The target was a YdhG-like domain-containing protein.

Target sequence: MNIQANTIEELIDSSDHCELFQTLDHWMQDTFPELSRRLIASGTITFIGYGDLKNPADDIYTCLLSLAPQKNNISFYIGGEKNGQPILKSYEEHFAKSNVGKICLRLKNVKKLDFDILEAIVRDSIAWNEAN

Starting minibinder sequence: MSERLRRVVIEELRRESRVFLEVDPRVARSVVEGYGRELMRSLDDEPEPLSEGELLNRVFEYFILLFIKFLGMQ

Predicted starting complex, target first:
């Protein structure tokens, strides 16, 4: 879903999943205050980026983590690898198969968020970034 | 997925790729098409049939991924 917004607050308020989006963004700020946080907008797409890549010459990601609003979910993009696989591969058992892709989670219900698992995922991504 | 749905997905993928390449013309078309082929492969590997709406949502996820990967190359 393409949402035109000039601020992170505007992006969240304009999404079809405002409560879920706000909850995830607040949790990111509270749990990982060391990560940079910015609105990323390019022509037709707008999303929230978190963290800076230690080695940007790799050209894999513009930011370490992202939250992007979609029609039916909030997509949480997870940069990095673990054991030669995308990080989310290690966590597939914790999510419905339709909600976990190679590089993003499809989060649909604020009441079903498992913040312990989400924290583990994000800390793996941060660790990958520090090591590479 | 059905042949009809496959054609719908491929056409949407072509549309989103054209939009991306107009916004970021420095990325080679072959690179963008490579990501499209990976998406199609992943959709074929889905354990359960996806609805048309779910398939199109997956195309949009791929489109967002292109911006995540390539926006910082400027």
């Amino acid at each position: 879903m393409n949402i035109q917004a000039n601020t992170i607050e505007e992006l969240i308020d304009s999404s079809d999943h405002c409560e879920l989006f706000q909850t995830l963004d607040h949790w990111m700020q509270d749990t990982f205050p060391e990560l940079s946080r910015r609105l990323i907008a390019s022509g037709t797409i707008t999303f929230i980026g978190y963290g800076d890549l230690k080695n940007p010459a790799d050209d894999i990601y513009t930011c370490l983590l992202s939250l992007a609003p979609q029609k039916n979910n909030i997509s949480f993009y997870i940069g990095g690898e673990k054991n030669g696989q995308p990080i989310l591969k290690s966590y597939e058992e914790h999510f419905a198969k339709s909600n976990v892709g190679k590089i993003c989670l499809r989060l649909k219900n604020v009441k079903k968020l498992d913040f312990d698992i989400l924290e583990a995922i994000v800390r793996d991504s941060i660790a990958w970034n520090e090591a590479n | 997925m059905s042949e009809r749905l496959r054609r719908v997905v491929i056409e949407e993928l072509r549309r989103e790729s054209r939009v991306f390449l107009e916004v970021d013309p420095r990325v080679a078309r072959s690179v963008v098409e490579g990501y499209g082929r990976e998406l199609m492969r992943s959709l074929d590997d889905e354990p359960e049939p996806l609805s048309e709406g779910e398939l199109l949502n997956r195309v949009f996820e791929y489109f967002i991924l292109l911006f995540i990967k390539f926006l910082g190359m400027q």

All structures and binding changes described here were predicted by a computational model, not measured.

The first trial combined K69R and L71M in the binder. K69, on helix 3, grazed target residues D59 through T62, while L71, in the following loop, rested against target S42. The predicted effect on binding was neutral, so the starting design remained the incumbent, the best design so far. R69 only brushed target I60 and T62, and M71 brushed I60 and Y61, suggesting that these conservative changes fell on a tolerant edge of the interface.

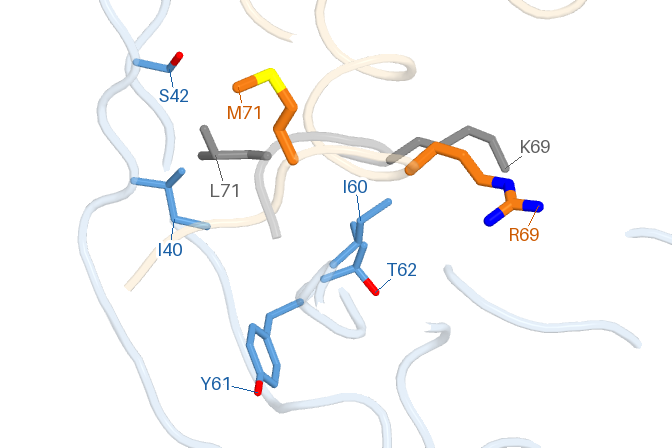
K69R and L71M near target S42, I60, Y61 and T62, with old side chains gray, new ones orange and target residues blue. The close-ups each come from a single predicted structure, whose polar contacts are dashed; some don't hold up in repeat predictions, and the text doesn't count them.

Trial 2 paired N57L with L65A, both on helix 3. N57 had hydrogen-bonded to target N73, and L65 had packed against target I103. The modelled hold on the target became far weaker, and the pair was dropped. The variant could not be placed confidently, but leucine cannot make side-chain hydrogen bonds and alanine offers little nonpolar surface, so either loss may have mattered.

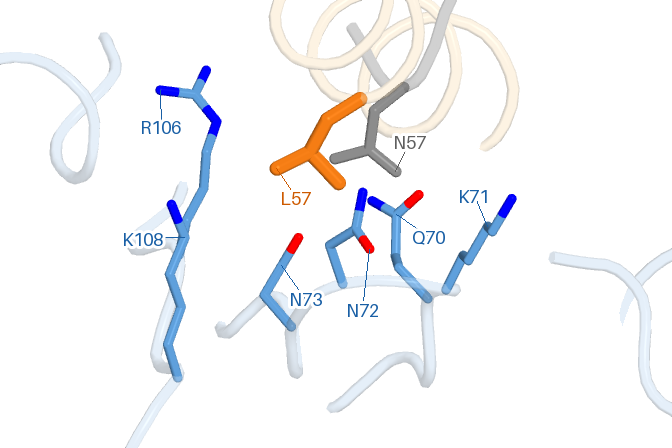
N57L overlaid on the earlier design's pose, near target Q70, K71, N72 and N73.

Trial 3 made R58N and M73N. Binder R58 lay against target R106 despite their shared positive charge, and loop residue M73 skimmed target D59. Affinity was estimated to be lower than the incumbent's. No reliable pose emerged to explain this, although the short asparagine may have lost packing that arginine's long chain supplied.

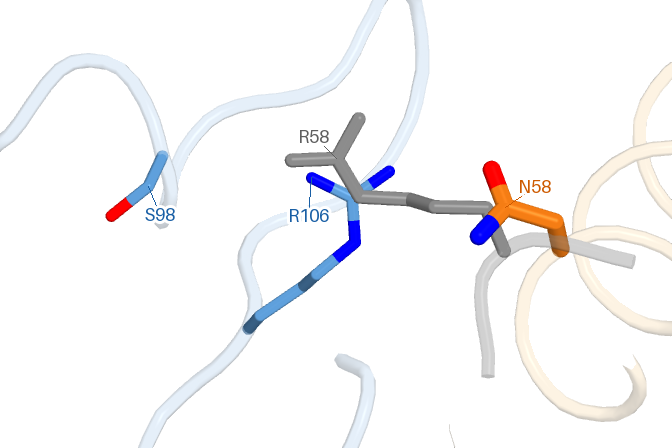
R58N beside target S98 and R106.

Trial 4 tested R58M, again opposite target R106, with F60D, which removed a helix 3 ring lying on target M1 and I45. The computed verdict was that the pair made little difference, and it was not kept. M58 retained only a faint contact with R106, while D60 hydrogen-bonded to the backbone of M1. The new bond and reduced charge repulsion may have offset the lost packing.

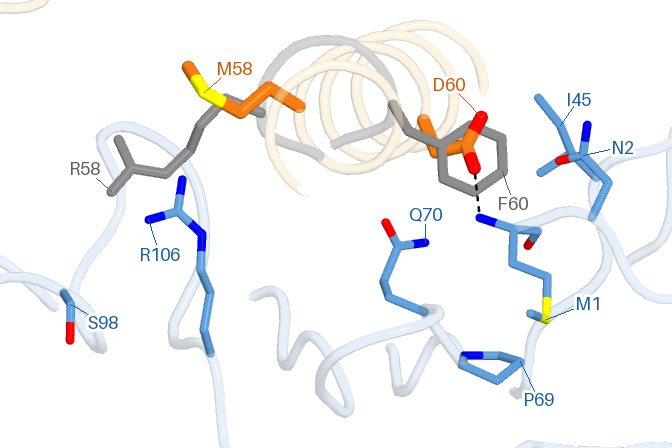
R58M and F60D with target M1, N2, I45, Q70 and R106.

Trial 5 combined R58E, reversing the charge beside target R106, with F67L, replacing a helix 3 ring that covered target strand residues S42 and I45. This binder was predicted to underperform the incumbent by a wide margin and had no trustworthy pose. An opposite charge near R106 was therefore no guarantee of improvement, though the damage could have come from either substitution.

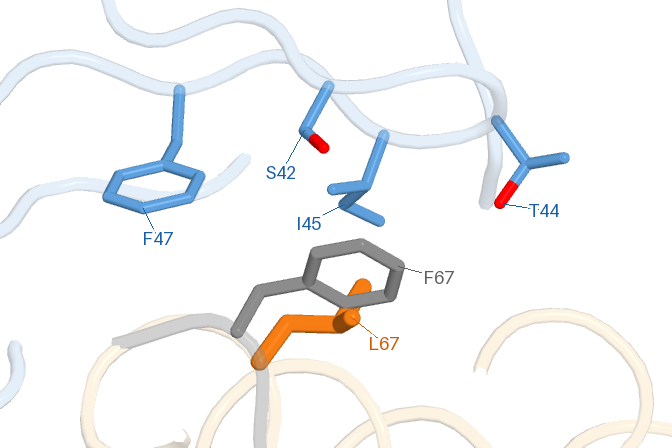
F67L overlaid on the earlier design's pose, near target S42, I45 and F47.

Trial 6 introduced L65V and K69E. L65 had leaned on target I103, and K69 had lightly touched the target loop from D59 to T62. The predicted effect was strongly detrimental, with no dependable structure to inspect. Valine may have been too short to reach I103, or glutamate may have been repelled by D59.

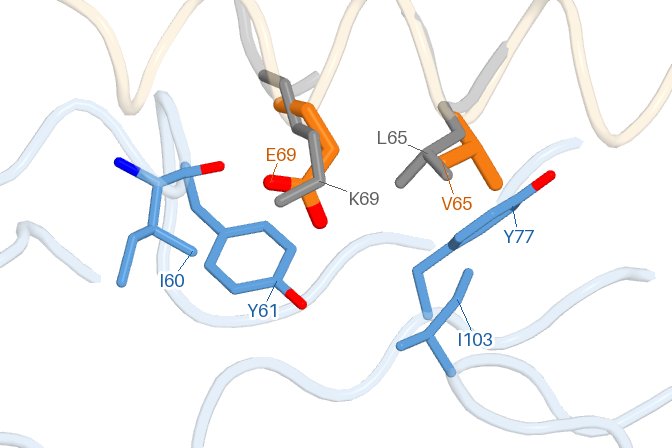
L65V and K69E overlaid on the earlier design's pose, near target I60, Y61, Y77 and I103.

Trial 7 joined V23L to I68W. V23, on helix 1, just reached target S42. I68, on helix 3, nestled among target F47, Y61 and Y77 and hydrogen-bonded through its backbone to T62. The variant's computed hold was weaker, and the incumbent stood. Its placement was uncertain, but tryptophan was plausibly too bulky for a site already lined with aromatic rings.

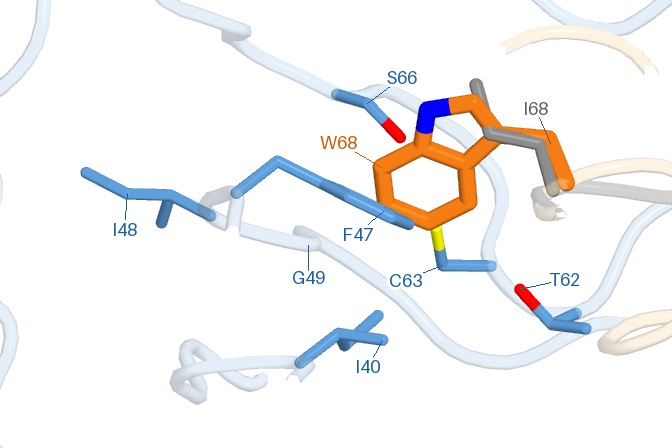
I68W overlaid on the earlier design's pose, among target I40, F47, T62 and C63.

Trial 8 brought in V19Y and F67Y. V19, on helix 1, had no consistent target contact, whereas F67 sat on target S42 and I45. Estimated affinity was close to the incumbent's, and neither substitution was retained. Y19 reached target T44 and Y67 kept both of the old ring's partners, but binder E61 lost its packing against target R106. The gain and loss may have cancelled.

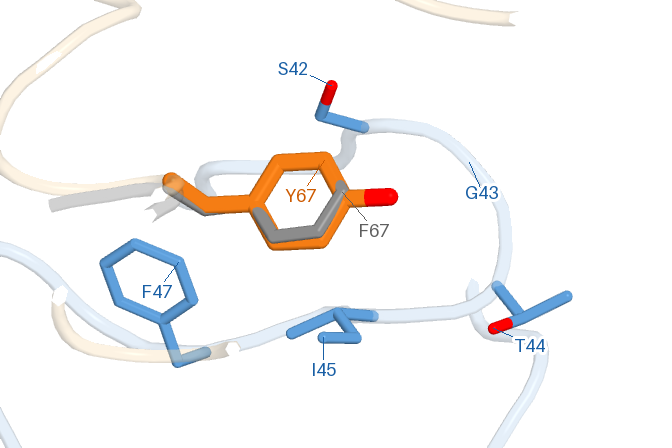
F67Y beside target S42, T44, I45 and F47.

Trial 9 made the single substitution D24F, at a binder loop position with no steady partner on the target. The modelled verdict was beneficial, and this variant became the incumbent. F24 itself only grazed target S42. Meanwhile, binder L71 shifted from S42 to target T62, and binder E38 lost its salt bridge to target K102. These contacts did not clearly explain the gain, though removing a charge near a largely nonpolar patch may have helped.

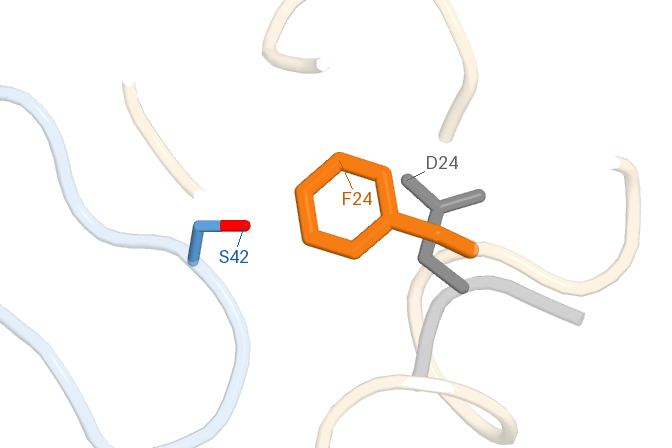
D24F beside target S42.

Trial 10 combined N57D and I64V on helix 3. In the incumbent, N57 only skimmed the target loop from Q70 to N73, while I64 pressed on target I45, A68 and Y77. The binder bearing both outperformed the incumbent in the prediction and replaced it. D57 hydrogen-bonded to target N72, and V64 still met I45 and Y77. Aspartate may have suited a loop offering hydrogen-bond donors and the positive K71, but its contribution could not be separated from valine's.

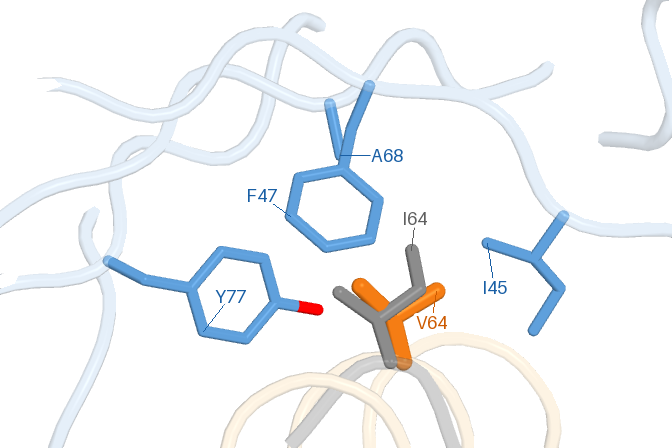
I64V among target I45, F47, A68 and Y77.

Trial 11 tested L65N alone, where the leucine now contacted both target Y77 and I103. The effect on predicted binding was severely detrimental, and the complex could not be modelled with confidence. Asparagine is close to leucine in size but polar, so this site probably needed a nonpolar side chain. The earlier alanine and valine variants, though each carried another change, suggested that it needed leucine's reach as well.

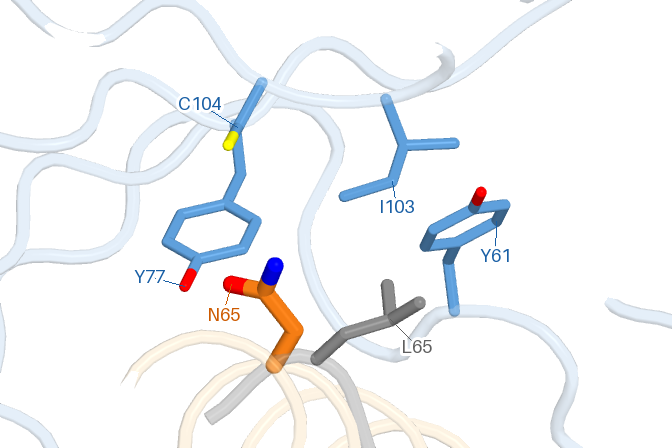
L65N overlaid on the earlier design's pose, near target Y61, Y77, I103 and C104.

Trial 12 paired R58Y with L71W. R58 still lay along target R106, and L71 rested on target I40 and T62. The binder's expected hold was much weaker, so both were discarded. With no reliable pose, the cause stayed unclear, though either rigid ring might have crowded a space that had accepted flexible methionine.

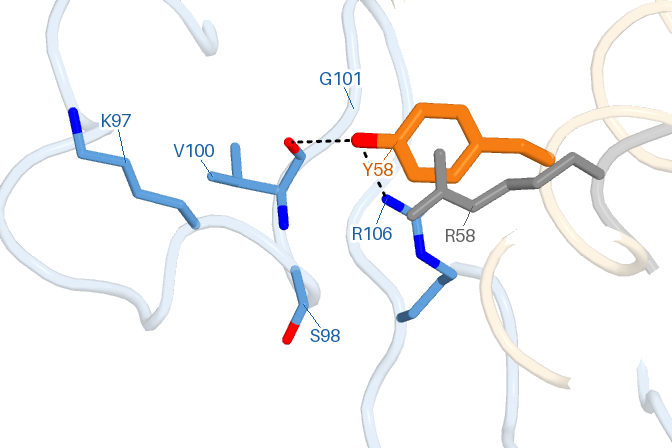
R58Y near target K97, S98 and R106.

Trial 13 exchanged two helix 3 rings through F60N and F67V. F60 had contacted target M1, I45 and Q70, and F67 had covered target S42 and I45. Affinity was estimated to be far higher than the incumbent's, and both substitutions were carried forward. N60 stayed against M1 and Q70 while hydrogen-bonding to the M1 backbone and to target N2 and Q70. V67 kept its predecessor's partners and added target F47.

Elsewhere, binder E16 gained a hydrogen bond to target N2, and binder F24 and D57 settled against target S42 and Q70 respectively, although binder V64 lost its packing on I45. Smaller side chains may have let the helix seat more closely, with asparagine's amide, both a donor and an acceptor, matching its polar surroundings. Neither substitution could be credited alone.

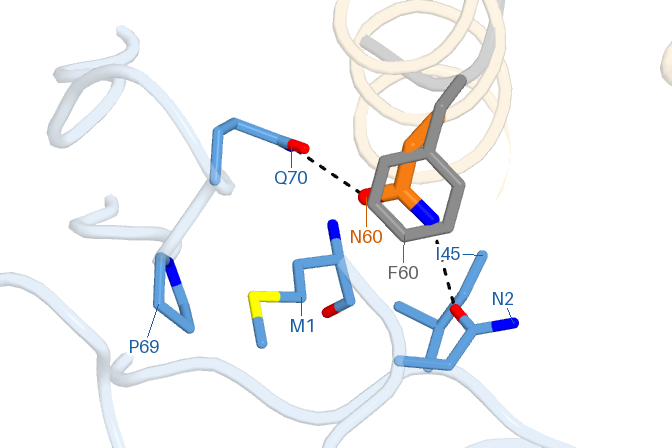
F60N among target M1, N2, I45 and Q70.

Trial 14 made V23E and Y62L. V23 had brushed target S42 and G43, and Y62, on helix 3, had leaned on target I103. The computed verdict was inconsequential, leaving the incumbent in place. E23 lay against G43, while L62 had no lasting target contact, so a peripheral gain may have balanced a peripheral loss.

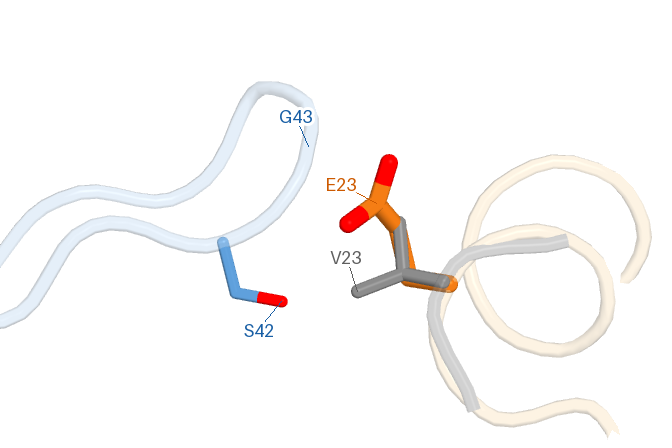
V23E beside target S42 and G43.

Trial 15 combined Y62L, again opposite target I103, with its neighbor E61D. E61 had packed against target Q70, S75, C104 and R106, with a hydrogen bond to S75, a backbone hydrogen bond to Y77 and a salt bridge to R106. This binder was predicted to outperform the incumbent and took its place. D61 preserved the salt bridge and backbone bond, and its side chain hydrogen-bonded to Q70, S75 and Y77. This time L62 held on to I103. Binder E54 gained a salt bridge to target K108, while binder E16 lost its bond to target N2. The shorter acid may have fitted the polar site better, a reading consistent with the previous trial, although E61D was never tested alone.

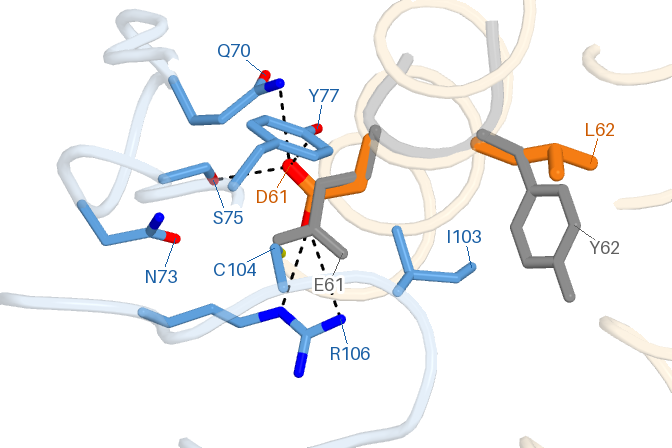
E61D and Y62L with target Q70, S75, Y77, I103 and R106.

Trial 16 tested L71M by itself, where the loop leucine sat against target I40 and T62. The modelled effect was neutral, and leucine was retained. M71 kept the same partners, and binder E54 picked up a contact with target N72. The two similarly sized nonpolar side chains appeared interchangeable here.

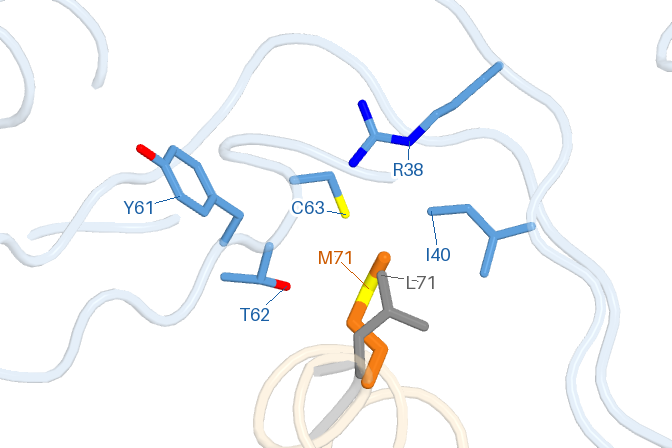
L71M near target I40, Y61 and T62.

Trial 17 introduced D57S and N60M. D57 had rested on target Q70 and K71, hydrogen-bonding to the backbones of K71 and N72 and to the N72 side chain. N60 had bonded to target M1, N2 and Q70. The predicted hold was far weaker, and the incumbent stayed. No pose could be trusted, but serine lacks aspartate's charge and reach, and methionine lacks asparagine's amide, so the pair probably dismantled much of this polar network.

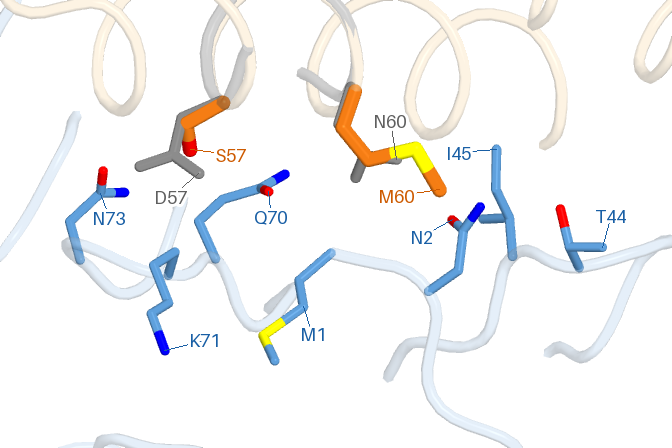
D57S and N60M overlaid on the earlier design's pose, near target M1, N2, Q70 and K71.

The best design overall came from trial 15. It carried D24F, N57D, F60N, E61D, Y62L, I64V and F67V, and its predicted binding was far better than that of the starting design.

Final sequence: MSERLRRVVIEELRRESRVFLEVFPRVARSVVEGYGRELMRSLDDEPEPLSEGELLDRVNDLFVLLVIKFLGMQ

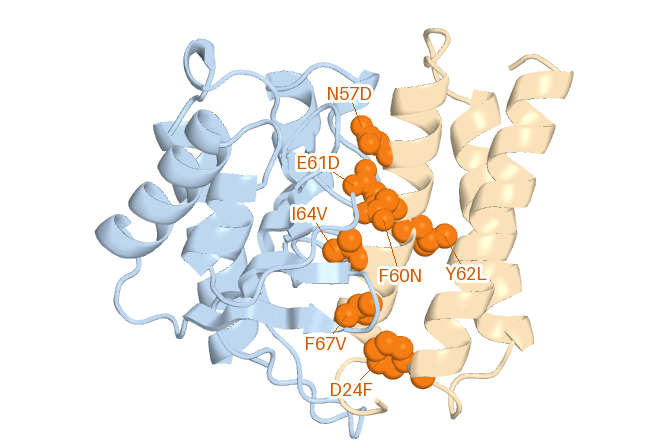
The whole final complex, with the target pale blue, the binder pale orange and side chains that differ from the start shown as orange spheres.

The predictions favored a binder whose helix 3 presented a polar stretch followed by a nonpolar one. The polar stretch was best served by short hydrogen-bonding side chains: aspartate at 57 for the target's Q70 to N72 loop, asparagine at 60 for target M1, N2 and Q70, and aspartate at 61 for target Q70, S75, Y77 and R106. Position 58 appeared to suit a long, flexible chain, and its arginine ended up hydrogen-bonded to the backbone of target S98. Salt bridges from binder E38 and E54 to target K102 and K108 flanked the final interface.

In the nonpolar stretch, the predictions favored modest aliphatic side chains: leucine at 65 against target Y77 and I103, valines at 64 and 67 and isoleucine at 68 around target F47, and leucine at 62 beside I103. In the binder's loops, they accepted leucine or methionine at 71 and preferred phenylalanine to aspartate at 24. The clearest thing to avoid was a polar replacement for binder L65. With less certainty, because the substitutions came in pairs, the predictions also argued against shortening L65, placing large rings at 58, 68 or 71, and stripping the hydrogen bonds from 57 and 60.